The target is a beta-lactamase-inhibitor-like, PepSY-like domain-containing protein from Bacteroidota, and the binder is a 64-residue minibinder.

Target sequence: MKRFIIFLFAFPYILFAQDQLTFSDILKIKNQDIFLKTVIEKGYSEGNSTANKLYYGLGLSKDKSEATDWAEFTTLNSEFYFEQSNLEYVRKYSEGKCYYDQIVSEIKSTCEYNKVMKHSSNRNGSVNFTTYKCSGAKYKGYLGFAQVDGNGVLQLFPK

Starting binder sequence: MSEEEKKEKKLKMFMELMKHIFKNLKKRFERQSKGKDEESKKKAYEKFIKRFKFFYEFHKPILN

The two are predicted to dock like this:
Amino acid sequence: MKRFIIFLFAFPYILFAQDQLTFSDILKIKNQDIFLKTVIEKGYSEGNSTANKLYYGLGLSKDKSEATDWAEFTTLNSEFYFEQSNLEYVRKYSEGKCYYDQIVSEIKSTCEYNKVMKHSSNRNGSVNFTTYKCSGAKYKGYLGFAQVDGNGVLQLFPK
Amino acid sequence: MSEEEKKEKKLKMFMELMKHIFKNLKKRFERQSKGKDEESKKKAYEKFIKRFKFFYEFHKPILN
């Protein structure tokens, strides 16, 4: 009886205790297969993917058009994208446990700064990414981060 | 902290969160609408409203 009650009231807050995306996870992504294994292991579900772009999300809406967090793979140019929504909320109400902030901190402390790279997309428009080359990464390109409309964005860019 | 104080604090937190989400989504809508035809503006507005409703329902359990 007590365990049943816990499941009913604690379900949304159990999501805060799940394994979150980490810097180690990002470093291991070299291709689509590893990307897919990573996001599935972190509890992402497939959204409305197309031939050119795979969409995975946390907290997907019923029609799969909305999510709190996105992970995307662009097949033509092998770009990987991650988004954590509402960083101010996460920082204020998750006792400082913001995976975007943790990954950015590790990129800054362990990787070599490259340059600011401009990237345009339908989701975010034109964004200036701060990019780094991480010697431990299996991805041959650059790791970039930005904050857009209160969301944390990580992008893996080809060279 | 009393039960009424806890409820009021949760409501204040939820309203503050929704204000920030609305502000950020409005900025995105304005950027996506700039220089577009009327059909594209209408679609951007519908997306803005849909996204706001999604975050509202997602965060509403805070009040419980």
């Amino acid at each position: 009886m007590k365990r049943f009650i816990i499941f009913l009231f604690a379900f949304p807050y159990i999501l805060f205790a799940q394994d979150q995306l980490t810097f180690s996870d990002i470093l291991k992504i070299k291709n689509q297969d590893i990307f897919l294994k990573t996001v599935i292991e972190k509890g992402y579900s497939e959204g409305n993917s197309t031939a050119n772009k795979l969409y995975y999300g946390l907290g997907l809406s019923k029609d799969k058009s909305e999510a709190t967090d996105w992970a995307e793979f662009t097949t033509l140019n092998s770009e990987f994208y991650f988004e954590q929504s509402n960083l101010e909320y996460v920082r204020k109400y998750s006792e400082g446990k913001c995976y975007y902030d943790q990954i950015v901190s590790e990129i800054k402390s362990t990787c070599e700064y490259n340059k600011v790279m401009k990237h345009s997309s339908n989701r975010n428009g034109s964004v200036n990414f701060t990019t780094y080359k991480c010697s431990g990464a299996k991805y041959k390109g650059y790791l970039g981060f930005a904050q857009v409309d209160g969301n944390g964005v990580l992008q893996l860019f080809p060279k | 902290m009393s039960e009424e104080e806890k409820k009021e604090k949760k409501l204040k937190m939820f309203m503050e969160l929704m204000k920030h989400i609305f502000k950020n989504l409005k900025k995105r809508f304005e950027r996506q609408s700039k220089g577009k035809d009327e059909e594209s503006k209408k679609k951007a507005y519908e997306k803005f409203i849909k996204r706001f409703k999604f975050f509202y329902e997602f965060h509403k359990p805070i009040l419980n």

Every structure here, and every effect on binding, comes from a computer's estimate and not from a laboratory measurement.

The first step combines p.Lys50Leu and p.Arg51Asp, neighbouring mutations on the binder's second helix. For this variant, predicted target affinity versus the starting design is much lower. In the starting model, binder Lys50 forms a salt bridge with target Asp63 and a hydrogen bond with target Ser65, while binder Arg51 packs against target Glu66 and pairs with its charge. The model finds no settled placement for the variant, so the new side chains have no contacts we can trust. A likely reason for the drop is charge: leucine cannot pair with Asp63, and aspartate carries the same negative charge as Glu66. The two mutations arrive together, so neither can be blamed alone. The starting design remains the best design so far.

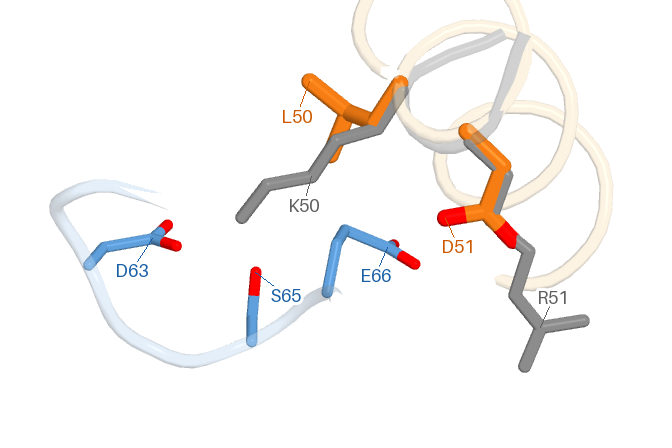
Binder mutations p.Lys50Leu and p.Arg51Asp, laid onto the earlier design's pose, with the old side chains in gray, the new ones in orange and target residues Asp63, Ser65 and Glu66 in blue. Here and below, any dashes link polar atoms that lie close in one sampled model; the text counts only contacts that most of the models share.

The next step moves to the first helix, with p.Ile21Arg and p.Arg28Phe. Compared with the best design so far, the pair is predicted to reduce affinity for the target, and by a wide margin. Before the change, binder Ile21 packs on target Asn86. Binder Arg28 does more: it hydrogen-bonds to the backbone of target Arg123 and to target Asn124, and forms a salt bridge with target Asp149. Again the variant has no dependable modelled pose. Phenylalanine is large but uncharged, so it cannot replace the salt bridge to Asp149, which probably contributes to the loss. How much Arg21 adds to the problem is unknown. Neither mutation is kept.

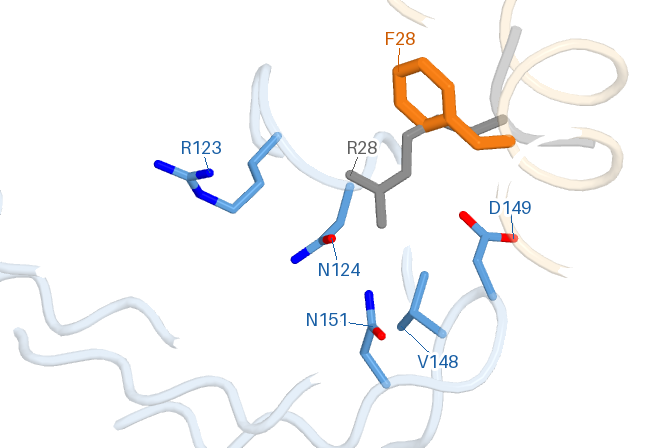
Binder mutation p.Arg28Phe beside target residues Arg123, Asn124, Val148, Asp149 and Asn151.

Now take three mutations at once: p.Met13Arg and p.His20Leu on the first helix, and p.Ile62Leu near the end of the second. If they are made, the binder is predicted to bind the target better. Binder Met13 packs on target Tyr93; Arg13 keeps that packing and adds a hydrogen bond to the Tyr93 backbone. Binder His20 gives up its hydrogen bond to target Glu88, but Leu20 packs on both Glu88 and target Tyr89. Nearby, the unchanged binder Lys23 gains a salt bridge with Glu88. Position 62 stays at the edge: isoleucine grazes target Tyr13 and Tyr89, and leucine only Tyr89. The added polar and charged contacts, together with wider packing, plausibly explain the gain, but the three mutations are not separated. All three are carried forward in the new best design so far.

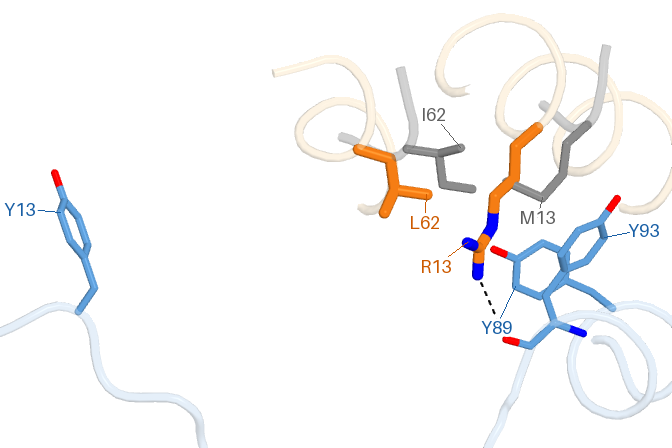
Binder mutations p.Met13Arg and p.Ile62Leu beside target residues Tyr13, Tyr89 and Tyr93.

The following step pairs p.Ile21Gln on helix one with p.Phe54Ser on helix two. The predicted binding call for this variant is a loss, and a large one. Binder Ile21 makes only slight contact with target Asn86 in the best design so far, and Gln21 gains a hydrogen bond to it. Binder Phe54, in contrast, packs across target Ser61, Glu66, Ala67 and Thr68, whereas Ser54 merely brushes Ser61. The whole pose also moves. Binder Glu16 loses its hydrogen bond to target Tyr93, Arg28 loses its bond to the Arg123 backbone, and Phe58 no longer packs on Thr68. Serine is probably too small to replace the broad aromatic surface, and one new hydrogen bond at position 21 does not offset the combined change. Both mutations are dropped.

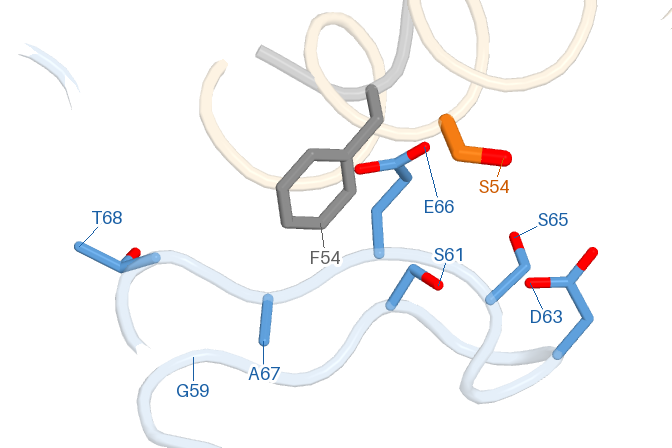
Binder mutation p.Phe54Ser beside target residues Gly59, Ser61, Asp63, Ser65, Glu66, Ala67 and Thr68.

Next come p.Arg13Leu, p.Glu16Gln and p.Leu62Phe. If we introduce them together, what the model leads us to expect is looser binding. Binder Arg13 sits on target Tyr93 and hydrogen-bonds to its backbone; Leu13 holds no steady contact with the target. Binder Glu16 forms a salt bridge with target Lys92 and a hydrogen bond with Tyr93, and Gln16 keeps only a slight touch on Lys92. Phe62 touches target Tyr89 as lightly as Leu62 does. Glutamine is neutral, so the lost attraction to positively charged Lys92 is a reasonable partial explanation, alongside the contacts lost at position 13. The best design so far keeps Arg13, Glu16 and Leu62.

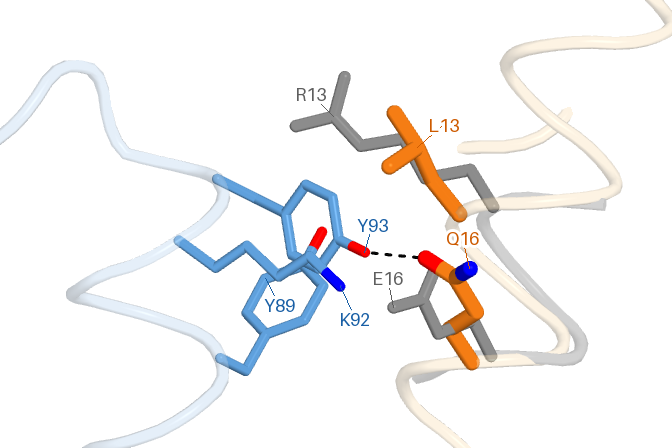
Binder mutations p.Arg13Leu and p.Glu16Gln beside target residues Tyr89, Lys92 and Tyr93.

Three leucines follow: p.Gln32Leu towards the end of helix one, and p.Ala44Leu and p.Phe55Leu on helix two. For this variant, predicted affinity versus the best design so far is higher. Binder Gln32 lightly touches target Arg123, and Leu32 extends that light touch to target Asn124 and Gly125. Position 44 has no steady target contact before or after. Binder Phe55 packs on target Thr68 and Ser85, while the smaller Leu55 keeps only Thr68. Elsewhere, binder Glu16 now packs on target Lys92. These contacts are a mixture of small gains and a small loss, and they do not clearly explain the improvement or say which leucine matters. All three are carried forward.

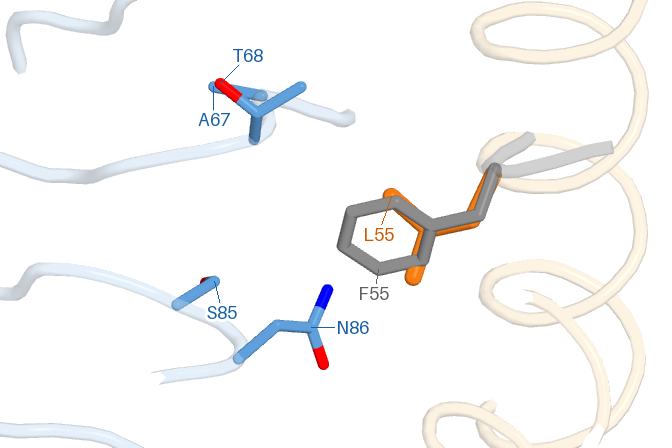
Binder mutation p.Phe55Leu beside target residues Ala67, Thr68, Ser85 and Asn86.

Two positive side chains on helix one change next, through p.Lys23Ile and p.Arg31Asn. Compared with the best design so far, this variant is predicted to reduce affinity for the target strongly. Binder Lys23 has a salt bridge with target Glu88, and Ile23 has no steady contact. Binder Arg31 hydrogen-bonds to the backbone of target Asn124 and pairs with target Asp149; Asn31 keeps neither. Binder Arg28 picks up a salt bridge with target Glu83 but loses its hydrogen bond to the Arg123 backbone. Removing two positive charges that face acidic target residues is the likely cost, though the step cannot divide it between them. Lys23 and Arg31 stay.

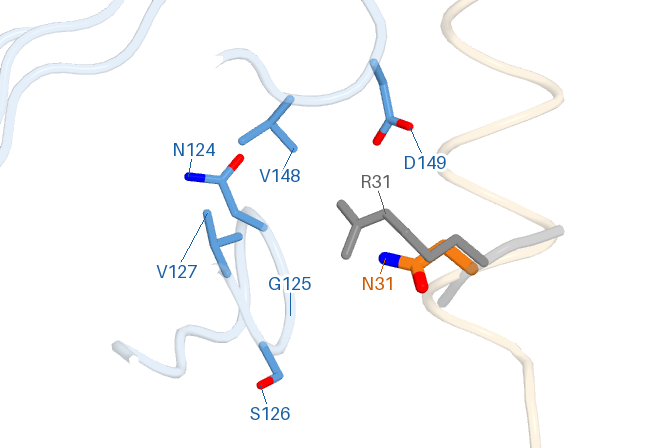
Binder mutation p.Arg31Asn beside target residues Asn124, Gly125, Ser126, Val127, Val148 and Asp149.

Positions 21 and 54 return together as p.Ile21His and p.Phe54Ile. If these mutations are made, the binder is expected to bind the target worse. His21 does well by its contacts: where Ile21 barely meets target Asn86, histidine both packs on it and hydrogen-bonds to it. Binder Asn24 also gains packing on target Gly150, and Lys27 on target Asp149. At position 54, however, contact with target Ser61, Ala67 and Thr68 disappears, leaving Ile54 packed on Glu66 alone. Binder Glu16 loses its hydrogen bond to Tyr93, and Lys50 loses its bond to Ser65. Isoleucine is greasy but smaller than phenylalanine and not aromatic, so it may cover too little of this patch. The best design so far is unchanged.

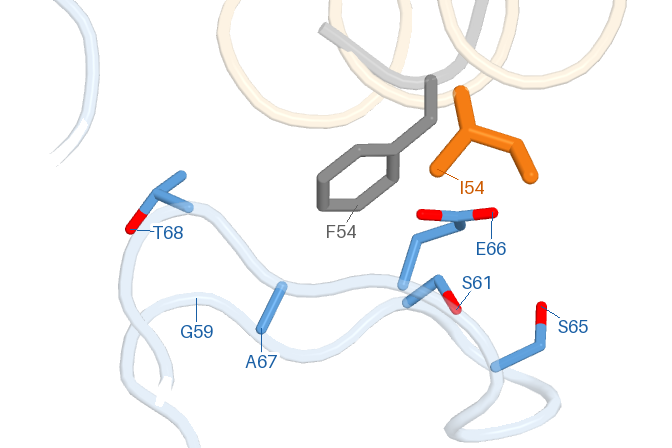
Binder mutation p.Phe54Ile beside target residues Gly59, Ser61, Ser65, Glu66, Ala67 and Thr68.

The same histidine now meets a different partner, in p.Ile21His with p.Phe58Ala. The predicted binding call for this variant is a gain. His21 again packs on and hydrogen-bonds to target Asn86, and the backbone of binder Leu17 adds another hydrogen bond to that residue. Asn24 and Lys27 make the same extra contacts with Gly150 and Asp149 as in the previous step. There is a price on helix two: Phe58 packs on target Gly59 and Thr68, Ala58 scarcely reaches Thr68, and Lys50 loses its bond to Ser65. The polar contacts gained around Asn86 probably outweigh those losses. Because His21 appears in both steps, the comparison suggests that replacing Phe54 is what hurts the earlier variant, although Phe58 differs too. His21 and Ala58 join the best design so far.

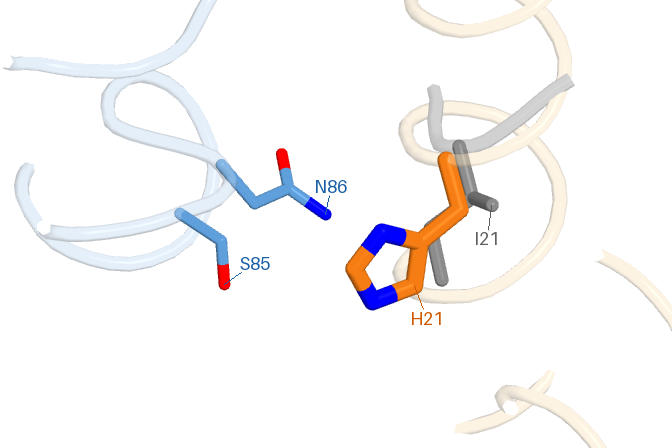
Binder mutation p.Ile21His beside target residues Ser85 and Asn86.

Another triple follows: p.Asn24Gly, p.Arg31Lys and p.Phe54Val. If we introduce it, what the prediction shows is much looser binding. In the best design so far, binder Asn24 packs on target Asp149 and Gly150, Arg31 bonds to the Asn124 backbone and pairs with Asp149, and Phe54 covers Ser61, Glu66, Ala67 and Thr68. The variant has no reliable modelled pose, so its replacement contacts are unknown. Glycine has no side chain to pack with, and valine is much smaller than phenylalanine; lost packing is therefore a fair inference, but the share due to each mutation is not. None is kept.

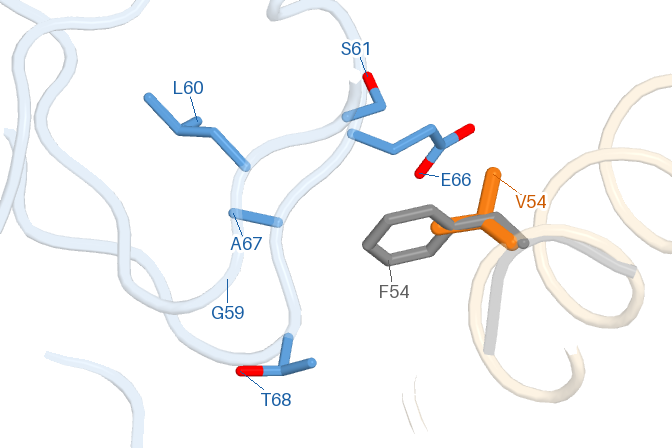
Binder mutation p.Phe54Val, laid onto the earlier design's pose, beside target residues Gly59, Leu60, Ser61, Glu66, Ala67 and Thr68.

The next three mutations all lie on helix one: p.Glu16Asp, p.Leu20Ile and p.Asn24Glu. For this variant, predicted affinity versus the best design so far is much lower. Asp16 retains the salt bridge with target Lys92 and both contacts with Tyr93, but no longer packs on Lys92. Ile20 still packs on Glu88 and Tyr89 and adds Asn86. Glu24 continues to pack on Asp149 and Gly150, yet it brings a negative charge close to target Glu88. Elsewhere, Leu17 loses its backbone hydrogen bond to Asn86, Lys27 loses its packing on Asp149, and binder Lys12 comes near the like-charged Lys92. Lys50 recovers its bond to Ser65. Repulsion around Glu24 is a plausible contributor, but the mutations are not isolated. Glu16, Leu20 and Asn24 remain.

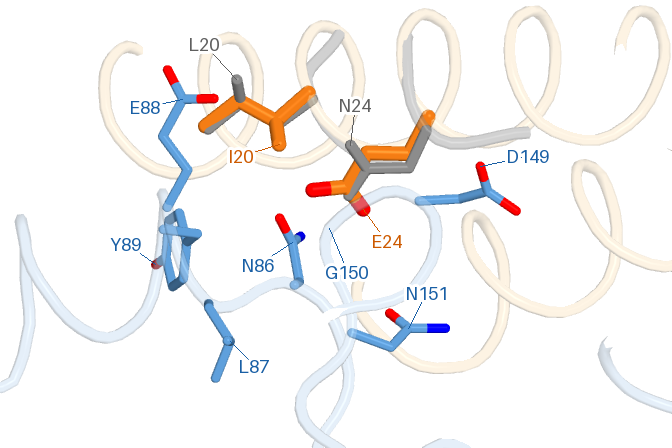
Binder mutations p.Leu20Ile and p.Asn24Glu beside target residues Asn86, Leu87, Glu88, Tyr89, Asp149, Gly150 and Asn151.

Now p.His21Ile restores the starting residue at position 21, while p.Phe54Arg puts a positive charge at position 54. Compared with the best design so far, the pair is predicted to reduce affinity for the target greatly. His21 supplies packing and a hydrogen bond at target Asn86, and isoleucine's side chain cannot make that hydrogen bond. Phe54 supplies the broad contact with Ser61, Glu66, Ala67 and Thr68. The variant settles into no trustworthy pose, so whether Arg54 reaches Glu66 is unknown. Losing a polar contact at one site and an aromatic one at the other is the simplest reading. The best design so far keeps His21 and Phe54.

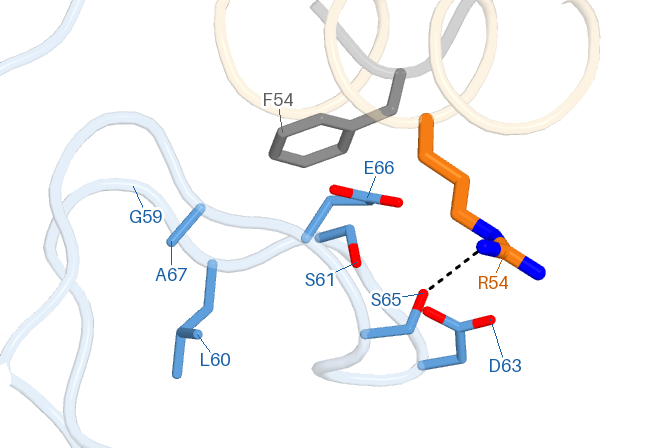
Binder mutation p.Phe54Arg beside target residues Gly59, Leu60, Ser61, Asp63, Ser65, Glu66 and Ala67.

The step after that makes p.Leu17Tyr, p.Lys27Thr and p.Arg31Lys along helix one. If these are made, the binder is predicted to bind the target far worse. Tyr17 keeps the packing on target Tyr89, and its backbone keeps the hydrogen bond to Asn86. Thr27 only skims Asp149, where Lys27 packs. Lys31 preserves the salt bridge with Asp149 but not the hydrogen bond to the Asn124 backbone. Binder His59 even gains packing on Thr68. The loss of positive charge at position 27 may contribute, but these modest changes do not fully explain so large a drop. All three mutations are set aside.

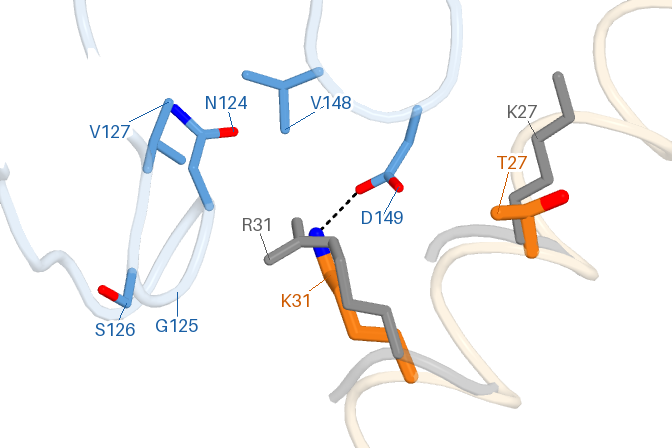
Binder mutations p.Lys27Thr and p.Arg31Lys beside target residues Asn124, Gly125, Ser126, Val127, Val148 and Asp149.

Next, p.Arg13Ser and p.Glu16Lys on helix one join p.Arg51His on helix two. The predicted binding call for this variant is a loss, again a large one. Ser13 hardly meets target Tyr93, on which Arg13 packs. Lys16 loses the salt bridge and packing with Lys92 and keeps just a slight touch on Tyr93. His51 still hydrogen-bonds to Glu66 and packs on it, but lacks Arg51's salt bridge there and its bond to the Ala67 backbone. At position 16, a positive side chain now faces a positive target residue, so repulsion is a likely part of the cost. The best design so far stands.

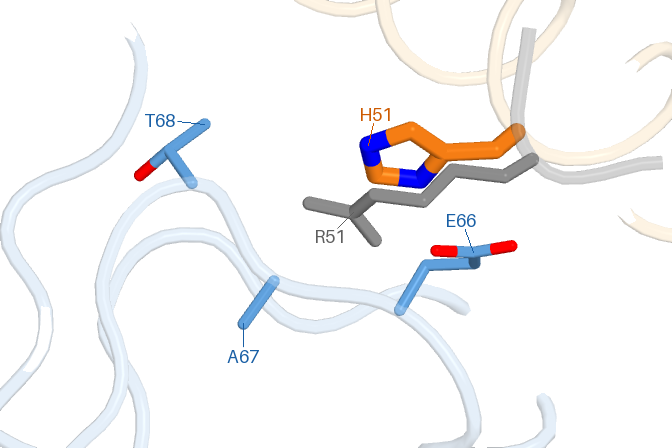
Binder mutation p.Arg51His beside target residues Glu66, Ala67 and Thr68.

Then p.Leu20Gln and p.Asn24Tyr change two helix-one positions. If we introduce both, what we can expect from the model is much looser binding. Gln20 packs on target Glu88 but not on Tyr89, which Leu20 also covers. Tyr24 keeps Asn24's packing on Asp149 and Gly150 and adds a hydrogen bond to Glu88. Lys50 gains a salt bridge with Asp63 and a hydrogen bond to Ser65. Against this, the Leu17 backbone bond to Asn86 and the Lys27 packing on Asp149 both vanish. Polar glutamine probably suits the Tyr89 surface less well than leucine, but with so many contacts gained, the size of the drop is not fully explained. Neither mutation is carried forward.

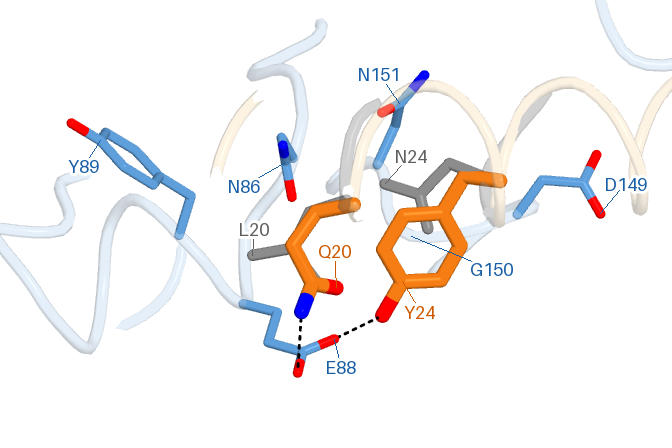
Binder mutations p.Leu20Gln and p.Asn24Tyr beside target residues Asn86, Glu88, Tyr89, Asp149, Gly150 and Asn151.

The pair p.Arg28Asn and p.Arg31Leu alters both arginines that face target Asp149. For this variant, predicted affinity versus the best design so far is much lower. Arg28 bonds to the Arg123 backbone and to Asn124, and packs on and pairs with Asp149; Arg31 bonds to the Asn124 backbone and also pairs with Asp149. The model gives the variant no dependable pose. Neither asparagine nor leucine carries a positive charge, so losing both salt bridges is the likely problem. Both arginines stay.

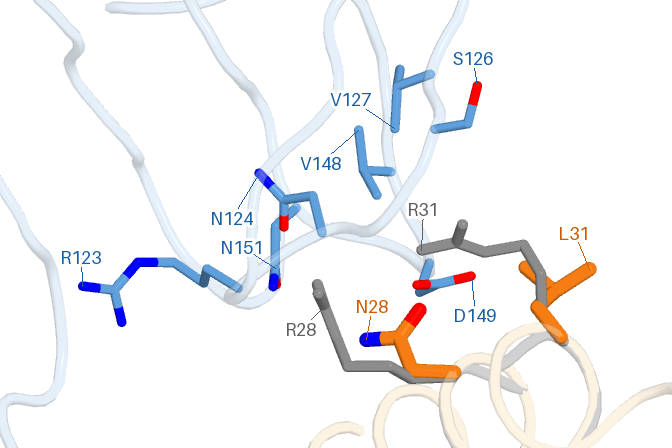
Binder mutations p.Arg28Asn and p.Arg31Leu, laid onto the earlier design's pose, beside target residues Arg123, Asn124, Ser126, Val127, Val148, Asp149 and Asn151.

The overall best is therefore the design that pairs His21 with Ala58, built on the two earlier sets of accepted mutations. It differs from the start by p.Met13Arg, p.His20Leu, p.Ile21His, p.Gln32Leu, p.Ala44Leu, p.Phe55Leu, p.Phe58Ala and p.Ile62Leu, and its predicted affinity is far higher than the starting design's.

Final binder sequence: MSEEEKKEKKLKRFMELMKLHFKNLKKRFERLSKGKDEESKKKLYEKFIKRFKFLYEAHKPLLN

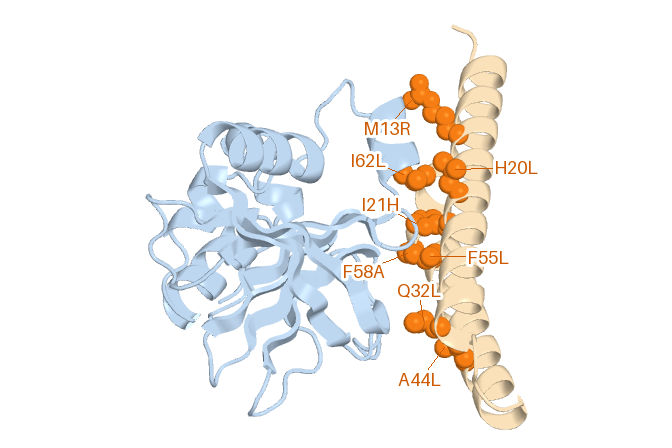
The whole final complex, with the target in pale blue, the binder in pale orange and the side chains that differ from the start shown as orange spheres.

What the predictions favor is a first helix that matches the target's charges. Arg28 and Arg31 face Asp149 and the neighbouring backbone, and every variant that replaces either one scores as a large loss, even when lysine at position 31 keeps the charge. Lys23 suits Glu88, and Glu16 suits Lys92. At position 16, neutral glutamine and positive lysine both appear in losing variants; so does aspartate, although it keeps the salt bridge, so the right charge alone may not be enough.

Between these charged contacts, the model favors Leu20 against Tyr89, His21 beside Asn86, and Asn24 against Asp149 and Gly150. Arg13 on Tyr93 belongs to a winning set, and both later replacements there fall in losing ones. On helix two, Phe54 needs a broad aromatic side chain: serine, isoleucine, valine and arginine all accompany losses. Arg51 is best left to pair with Glu66, and Lys50 probably helps near Asp63 and Ser65, although its contacts come and go. Phe55 and Phe58 tolerate smaller side chains, at least in the combinations tried.

What to avoid is negative charge near Glu66 or Glu88, positive charge near Lys92, and shrinking the side chain at position 54. Most of these lessons come from mutations made together, so they are best treated as well-supported guesses, to be tested one position at a time.